The target is a putative methyltransferase from Sandaracinus amylolyticus: MAKPRARDPEETPPFERVQALVKRIPRGRVATYGQLSRMIDGRLTPVGVGWAIRAASDAIPWQRVVGAKGRISTEREHPGLQREMLESEGVRFDDEGRVDLERHGWEPSVR

The starting binder is a nanobody, numbered sequentially along its chain: DVQLVESGGGLVQPGGSLRLSCAASESSFKLKTYAWYRQGPGEQRELVAVITSSGKTIYADSVKGRFTISRDNAKNMVYLLMSNLRPEDTAVYYCNRDGDLPWGQGTQVTVSS

The two are predicted to dock like this:
């Protein structure tokens, strides 16, 4: 893991930054854990992004965050829930159960 | 400067228990999310447990049901109660404000017969 840069004390903590970004993902669009990690300048690894999302799962559209190449979180407690939620938003899956990131990937505005 | 100081580690037999403590020296403690991490020999540092400002707790699957994270906002303390310890729990344990601060020295936990 790369050593983090010196922290600005007034900077928003990385869990909160991730959670705010996830709230911005539009219905029908997805972001990857890696994409979100890069958007916060690597302050969290993709695994750390997952922890940030779980910390606020009752308050953010967690279903819109997927793994590399559109792989969705599988099925510990609620098999198929993420897929059902994304399909209700119009997201399509390929024959391997992955989201087509070219079609559904989130391209956020810098504004 | 914000400091997090870990303590409470030691040598323990399999099946044993330990309580780790993290003393935080910041005035906005009650508004922050804290976490325990661990790093085993030759391994990358990994998240173990998170506690939010509202008291919500989240655990790694490997420790769920055995570890309990808690906080005391009056004393600016975060705790990790570890029960039913296994050799694979051997690691240096660190607390941090969701990975946002420089890492402390940590506290060594060794589970060995």
């Amino acid at each position: 893991m790369a050593k983090p840069r010196a922290r600005d004390p007034e900077e928003t903590p990385p869990f909160e930054r991730v959670q705010a970004l996830v709230k911005r993902i539009p219905r029908g669009r997805v972001a990857t854990y890696g994409q979100l990690s890069r958007m916060i300048d690597g302050r969290l690894t993709p695994v750390g992004v997952g922890w940030a999302i779980r910390a606020a799962s009752d308050a953010i559209p967690w279903q819109r965050v997927v793994g590399a190449k559109g792989r969705i979180s599988t099925e510990r407690e609620h098999p198929g829930l993420q897929r059902e939620m994304l399909e209700s938003e119009g997201v399509r899956f390929d024959d391997e159960g992955r989201v087509d990131l070219e079609r559904h990937g989130w391209e956020p505005s810098v504004r | 400067d914000v400091q997090l100081v870990e303590s409470g580690g030691g040598l323990v037999q399999p099946g044993g228990s330990l309580r780790l403590s993290c003393a935080a020296s910041e005035s906005s403690f009650k508004l922050k999310t804290y976490a325990w991490y661990r790093q085993g020999p030759g391994e990358q540092r990994e998240l173990v447990a998170v506690i939010t400002s509202s008291g919500k707790t989240i655990y790694a699957d490997s420790v769920k049901g055995r570890f309990t994270i808690s906080r005391d906002n009056a004393k600016n303390m975060v705790y990790l109660l570890m029960s039913n310890l296994r050799p694979e729990d051997t690691a240096v344990y660190y607390c941090n404000r969701d990975g946002d601060l420089p890492w402390g020295q940590g506290t060594q936990v060794t589970v060995s017969s």

No experimental measurements are used here; all structures and effects on binding are computational predictions.

We begin with Val50Tyr/Tyr59Trp/Arg97Leu, and predicted binding worsens sharply. In the parent sequence, Val50 of CDR2 rests against the target's Phe15 and Trp51, while the backbone of Tyr59 hydrogen-bonds to the target's Arg54. Arg97, in CDR3, sits near a like charge, the target's Arg7. The mutant has no reliable bound structure. Tyrosine may be too large to fit beside the two aromatic rings, but we cannot separate the three mutations.

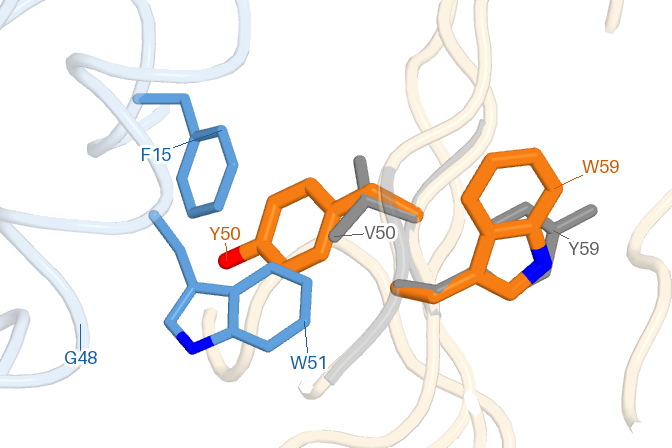
Val50Tyr and Tyr59Trp are laid onto the parent's pose near the target's Phe15, Gly48 and Trp51, with old side chains gray, new ones orange and target residues blue. Here and below, any dashes link polar atoms that lie close in one sampled model; only those that persist from model to model count as bonds in the text.

We try Tyr59Asp/Asp100Gln/Leu101Gln, and binding drops steeply, per the model. Asp100 of CDR3 lies against the target's Pro14 and forms salt bridges with its Arg7 and Arg43, which neutral glutamine cannot do. Leu101 only grazes that same Arg7. The lost charge is a plausible cause, though the mutant cannot be placed with confidence and the other two mutations may contribute.

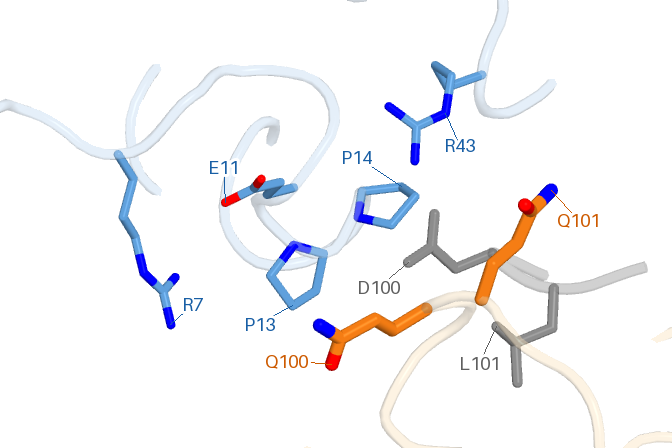
Asp100Gln and Leu101Gln are shown with the target's Arg7, Glu11, Pro13, Pro14 and Arg43.

Gly99Asp appears strongly detrimental to predicted binding. Gly99, in CDR3, has no lasting contact with the target, and the mutant gives no trustworthy complex, so contacts offer no explanation. The mutation does put three aspartates in a row, at 98, 99 and 100, and this version of the loop may not tolerate such crowded charge.

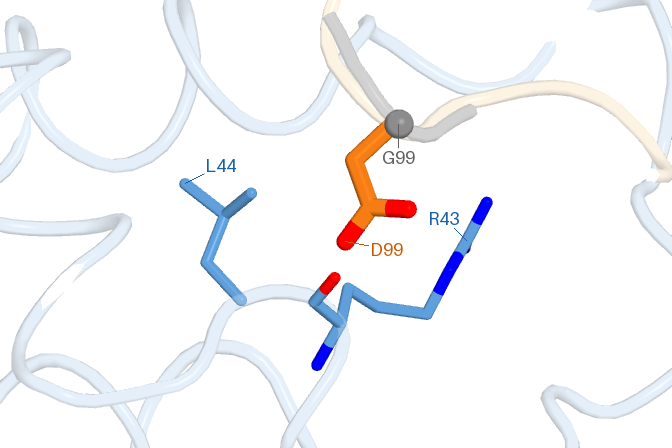
Gly99Asp is laid onto the parent's pose beside the target's Arg43 and Leu44.

For Leu101Thr, the predicted outcome is a loss of affinity. The leucine merely brushes the target's Arg7, and with threonine the binding mode becomes uncertain. So faint a contact hardly accounts for the loss; the effect may come through the shape of CDR3.

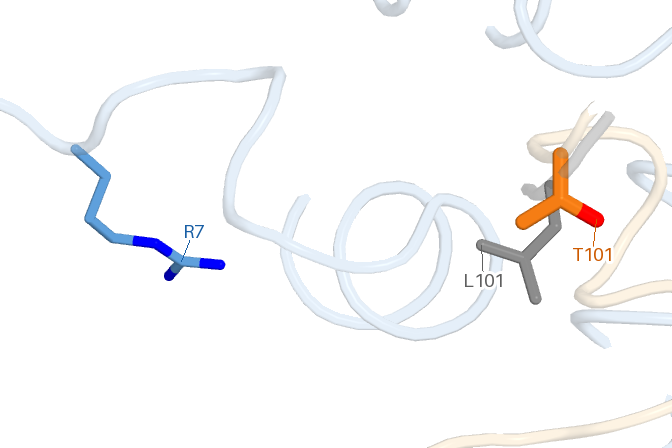
Leu101Thr is shown with the target's Arg7.

As a result of Thr52Met, computed affinity decreases greatly. Thr52 of CDR2 sits just within reach of the target's Ala55. Methionine is longer and might crowd that helix, but with no dependable model of the mutant complex, this remains a guess.

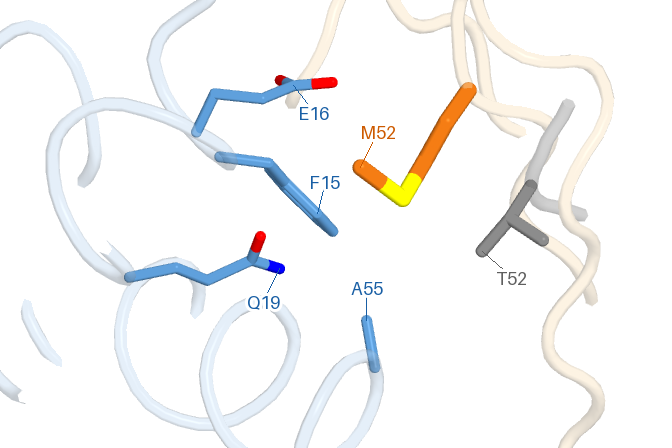
Thr52Met is shown with the target's Phe15, Glu16, Gln19 and Ala55.

With Phe29Tyr/Ile58Leu/Asp98Gly in place, the binder outperforms the parent sequence in the prediction. Neither ring at 29, in CDR1, makes a steady contact. Leu58 of CDR2 covers the target's Trp51, Arg54 and Ala55, as isoleucine does. At 98 in CDR3, aspartate packs against the target's Pro14 and Phe15 and hydrogen-bonds to the Phe15 backbone; glycine bonds to that backbone through its own.

Elsewhere, the binder's Lys32 gains a salt bridge to the target's Glu16, and its Leu47 and Thr52 settle against Phe15 and Ala55, respectively. The binder's Lys56 gives up its packing on Ala55 and its salt bridge to the target's Asp58. No single mutation can take the credit, and all three pass into the new parent sequence.

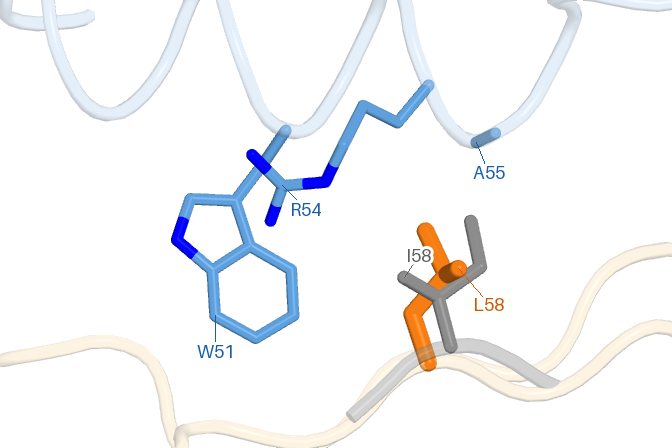
Ile58Leu is shown with the target's Trp51, Arg54 and Ala55.

Next comes Asp100Tyr, and modelled binding worsens. In this parent, Asp100 packs against the target's Pro13, and tyrosine does the same, so the contacts do not explain the decline. A negative charge may simply be better suited to a neighborhood that includes the target's Arg7 and Arg43.

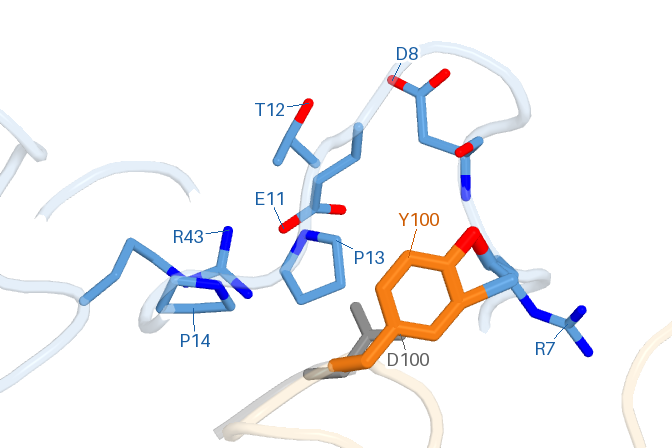
Asp100Tyr is shown with the target's Arg7, Asp8, Glu11, Thr12, Pro13, Pro14 and Arg43.

We try Lys56Asp, and binding falls a long way, per the model. Lys56 of CDR2 hydrogen-bonds to the target's Ser57 and to the backbone of its Arg54. The mutant has no convincing pose. Aspartate is short, cannot donate those bonds from its side chain, and brings negative charge toward the target's Asp58, any of which could matter.

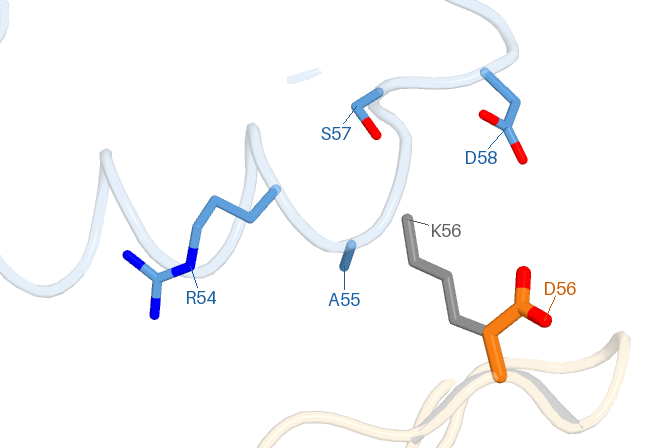
Lys56Asp is laid onto the parent's pose near the target's Arg54, Ala55, Ser57 and Asp58.

Lys32Pro appears beneficial to predicted binding. It removes the salt bridge from CDR1 to the target's Glu16, and the proline only skims Pro13 and Glu16. But the binder's Tyr29 now packs against the target's Thr12, Pro13 and Glu16. Proline restricts the backbone, so it may hold CDR1 in a shape that presents this ring. The gain comes despite three other lost contacts: the binder's Leu47 and Gly98 with Phe15, and its Asp100 with Pro13. Pro32 joins the parent sequence.

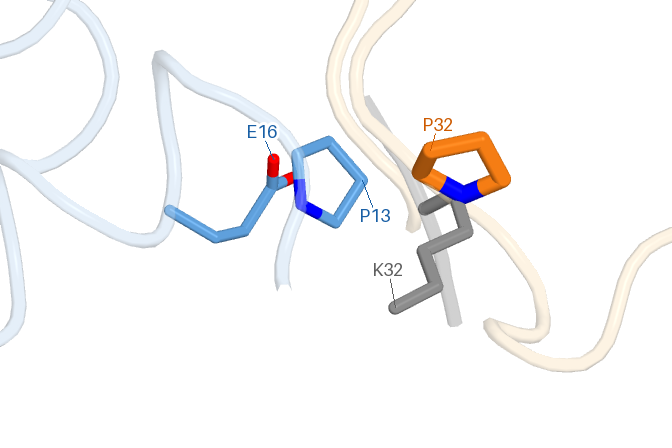
Lys32Pro is shown with the target's Pro13 and Glu16.

For Asp100Tyr on this new parent, the predicted outcome is a large loss of affinity. Here the aspartate touches the target's Pro14 and forms a salt bridge with its Arg43. Tyrosine spreads over the target's Glu11, Pro13 and Pro14 but cannot keep the bridge. The binder's Asp61 picks up a salt bridge to the target's Arg76, while its Tyr29 leaves Thr12. The broader packing apparently does not make up for what aspartate provides.

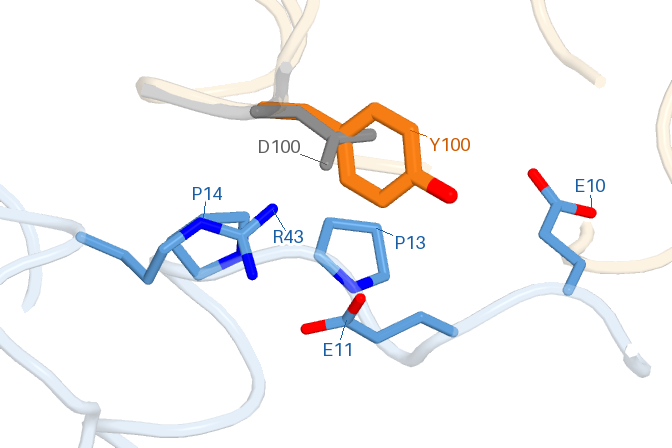
Asp100Tyr is shown with the target's Glu10, Glu11, Pro13, Pro14 and Arg43.

As a result of Pro32Glu/Leu58Gln/Gly98Tyr, computed affinity decreases sharply, and no credible complex emerges. Each mutation is suspect. Glutamate at 32 brings negative charge near the target's Glu16. Glutamine at 58 puts a polar group where leucine covers the target's Trp51, Arg54 and Ala55. Tyrosine at 98 needs room where glycine lightly touches the target's Pro14, Phe15, Arg43 and Leu44. We cannot tell which matters most.

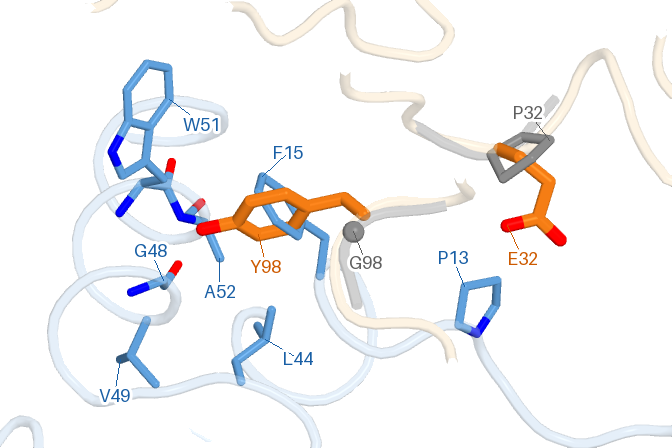
Gly98Tyr and Pro32Glu are laid onto the parent's pose near the target's Pro13, Phe15, Leu44, Gly48, Val49, Trp51 and Ala52.

With Ser28Arg/Tyr29Phe/Leu101Val in place, the binder roughly matches the parent sequence in predicted binding. In CDR1, Ser28 just reaches the target's Glu10, whereas arginine forms a salt bridge with the target's Asp8 and a backbone hydrogen bond to Glu10. Phe29 also bonds to Glu10 through its backbone and keeps the tyrosine's packing, which suggests that the hydroxyl is dispensable. Val101, like leucine, grazes the target's Arg43, but the binder's Asp100 loses its salt bridge there. Gains and losses may cancel, and the parent stays.

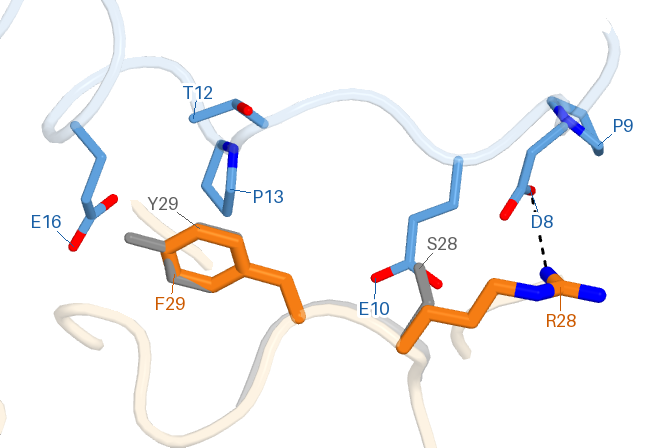
Tyr29Phe and Ser28Arg are shown with the target's Asp8, Pro9, Glu10, Thr12, Pro13 and Glu16.

We turn to Ser28Tyr, and modelled binding holds about level. The tyrosine packs against the target's Glu10 and adds a backbone hydrogen bond to it, where serine hardly makes contact. Extra contacts with this loop seem to be worth little, perhaps because it is flexible. We keep the serine.

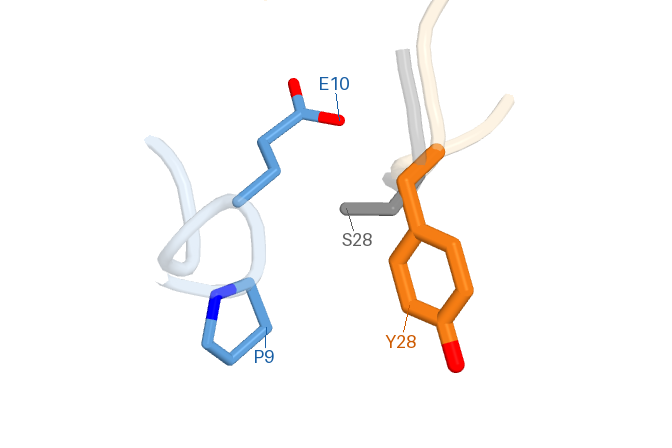
Ser28Tyr is shown with the target's Pro9 and Glu10.

We try Gly99Asp on the current parent, and binding rises, per the model. Gly99 makes only glancing contact with the target's Pro14, Arg43 and Leu44. Aspartate packs against Arg43 and makes two hydrogen bonds to it through the binder's backbone, one of them backbone to backbone. The binder's Ala35 gains packing on the target's Phe15. Its Asp100 gains Pro13 but loses the salt bridge to Arg43, while its Thr52 and Lys56 let go of Ala55 and Ser57, respectively.

Remember that this same mutation is strongly unfavorable in the starting sequence. Position 98 is now glycine, which may give the loop the freedom and relief from charge to accept Asp99, although the parents also differ at 29, 32 and 58. We carry Asp99 forward.

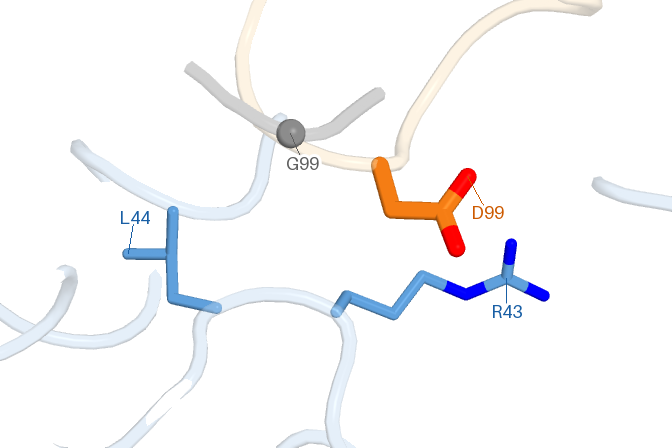
Gly99Asp is shown with the target's Arg43 and Leu44.

Tyr34Met appears largely inconsequential for predicted binding. Neither side chain at this CDR1 position has a steady contact with the target, but the surroundings shift. The binder's Val2 and Tyr29 gain the target's Pro9, and its Pro32 gains Pro13. Meanwhile, its Tyr29 leaves Thr12 and Pro13, and its Ser28 loses a hydrogen bond to the Pro9 backbone. This looks like an even exchange, and Tyr34 remains.

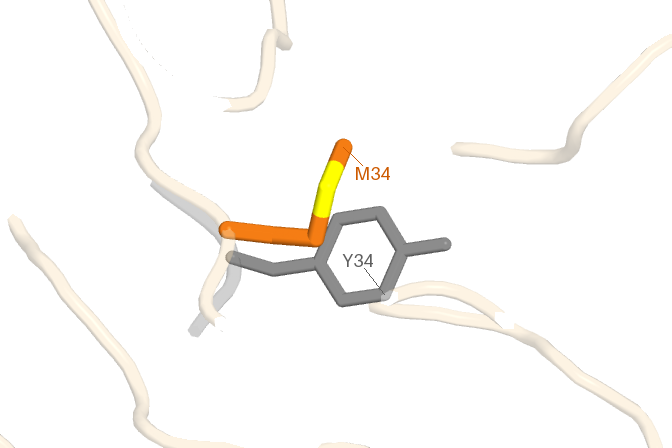
Tyr34Met is shown alone, as no target residue is close enough to be drawn.

For Asp100Tyr, now next to Asp99, the predicted outcome is a loss of affinity. Asp100 forms a salt bridge with the target's Arg7 and packs against its Pro13 and Pro14. Tyrosine keeps both prolines, adds packing on the target's Glu11 and hydrogen-bonds to its backbone, but loses the bridge. Across three parents with differing contacts, the likeliest common thread is a preference for a small, acidic residue here.

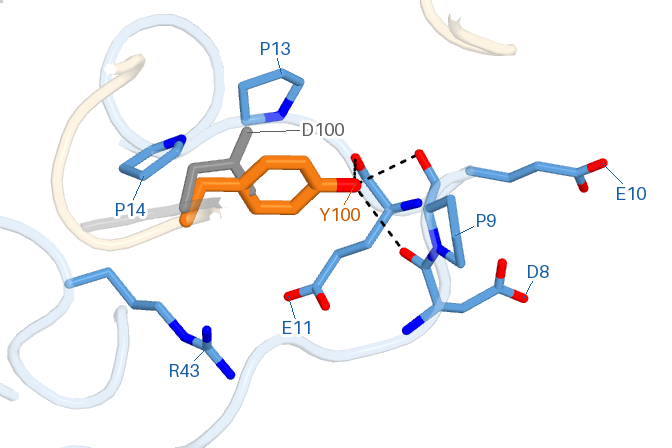
Asp100Tyr is shown with the target's Asp8, Pro9, Glu10, Glu11, Pro13, Pro14 and Arg43.

As a result of Lys56Glu, computed affinity decreases greatly. The lysine hydrogen-bonds to the backbone of the target's Arg54 and lies against its Ala55; the mutant cannot be reliably placed. Glutamate is longer than aspartate and fares similarly, so charge is a likelier problem than reach. The end of this target helix, with backbone carbonyls and Asp58 nearby, should suit a positive hydrogen-bond donor.

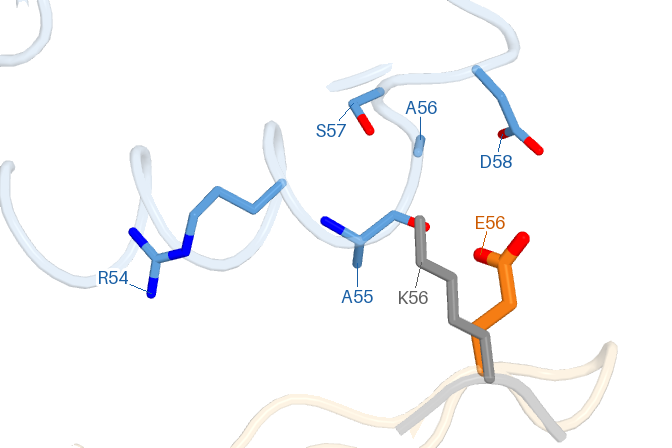
Lys56Glu is laid onto the parent's pose near the target's Arg54, Ala55, Ala56, Ser57 and Asp58.

With Gly98Pro in place, the binder falls far short of the parent sequence in the prediction. Proline packs against the target's Phe15, which glycine only brushes, along with Pro14, Arg43 and Leu44. However, the binder's Thr33 loses both hydrogen bonds to the target's Glu16, and its Ser28 loses the bond to the Pro9 backbone. A rigid residue in this part of CDR3 may shift the binder enough to disturb CDR1.

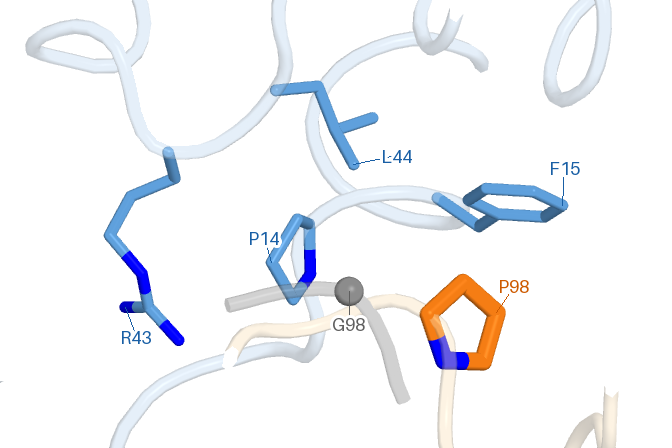
Gly98Pro is shown with the target's Pro14, Phe15, Arg43 and Leu44.

The best design overall is therefore Phe29Tyr/Lys32Pro/Ile58Leu/Asp98Gly/Gly99Asp. It is predicted to bind far better than the starting nanobody, and its interface is modelled with confidence.

Its sequence is: DVQLVESGGGLVQPGGSLRLSCAASESSYKLPTYAWYRQGPGEQRELVAVITSSGKTLYADSVKGRFTISRDNAKNMVYLLMSNLRPEDTAVYYCNRGDDLPWGQGTQVTVSS

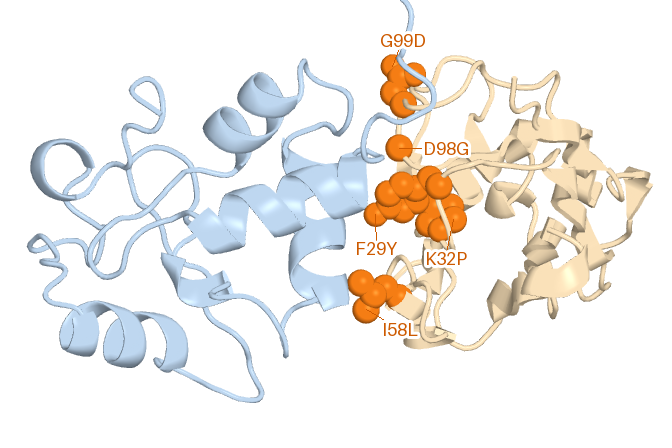
The whole final complex is shown with the target pale blue, the binder pale orange and the side chains that differ from the start as orange spheres.

So what does this target want from a binder? The predictions favor compact, mostly nonpolar side chains over its helical Phe15 and Trp51. The binder's Thr33, Ala35 and Val50 meet Phe15, while its Leu47, Val50, Leu58 and Ala60 meet Trp51. Beside that patch, they favor lysine at binder position 56, bonding to the backbone of the target's Arg54.

In CDR1, they favor an aromatic ring at 29 against the target's Thr12, Pro13 and Glu16, with proline at 32 and Thr33 hydrogen-bonding to Glu16. In CDR3, they favor glycine at 98 followed by two aspartates, Asp99 against the target's Arg43 and Asp100 pairing with its Arg7. The advantage of Asp99 depends on the surrounding sequence.

The predictions argue against acidic residues at binder position 56, tyrosine at 100 and proline at 98. On the earlier evidence of the starting sequence, they also disfavor methionine at 52 and threonine at 101. The changes tried at 28 and 34 bring no clear gain, a reminder that adding contacts does not by itself improve predicted binding.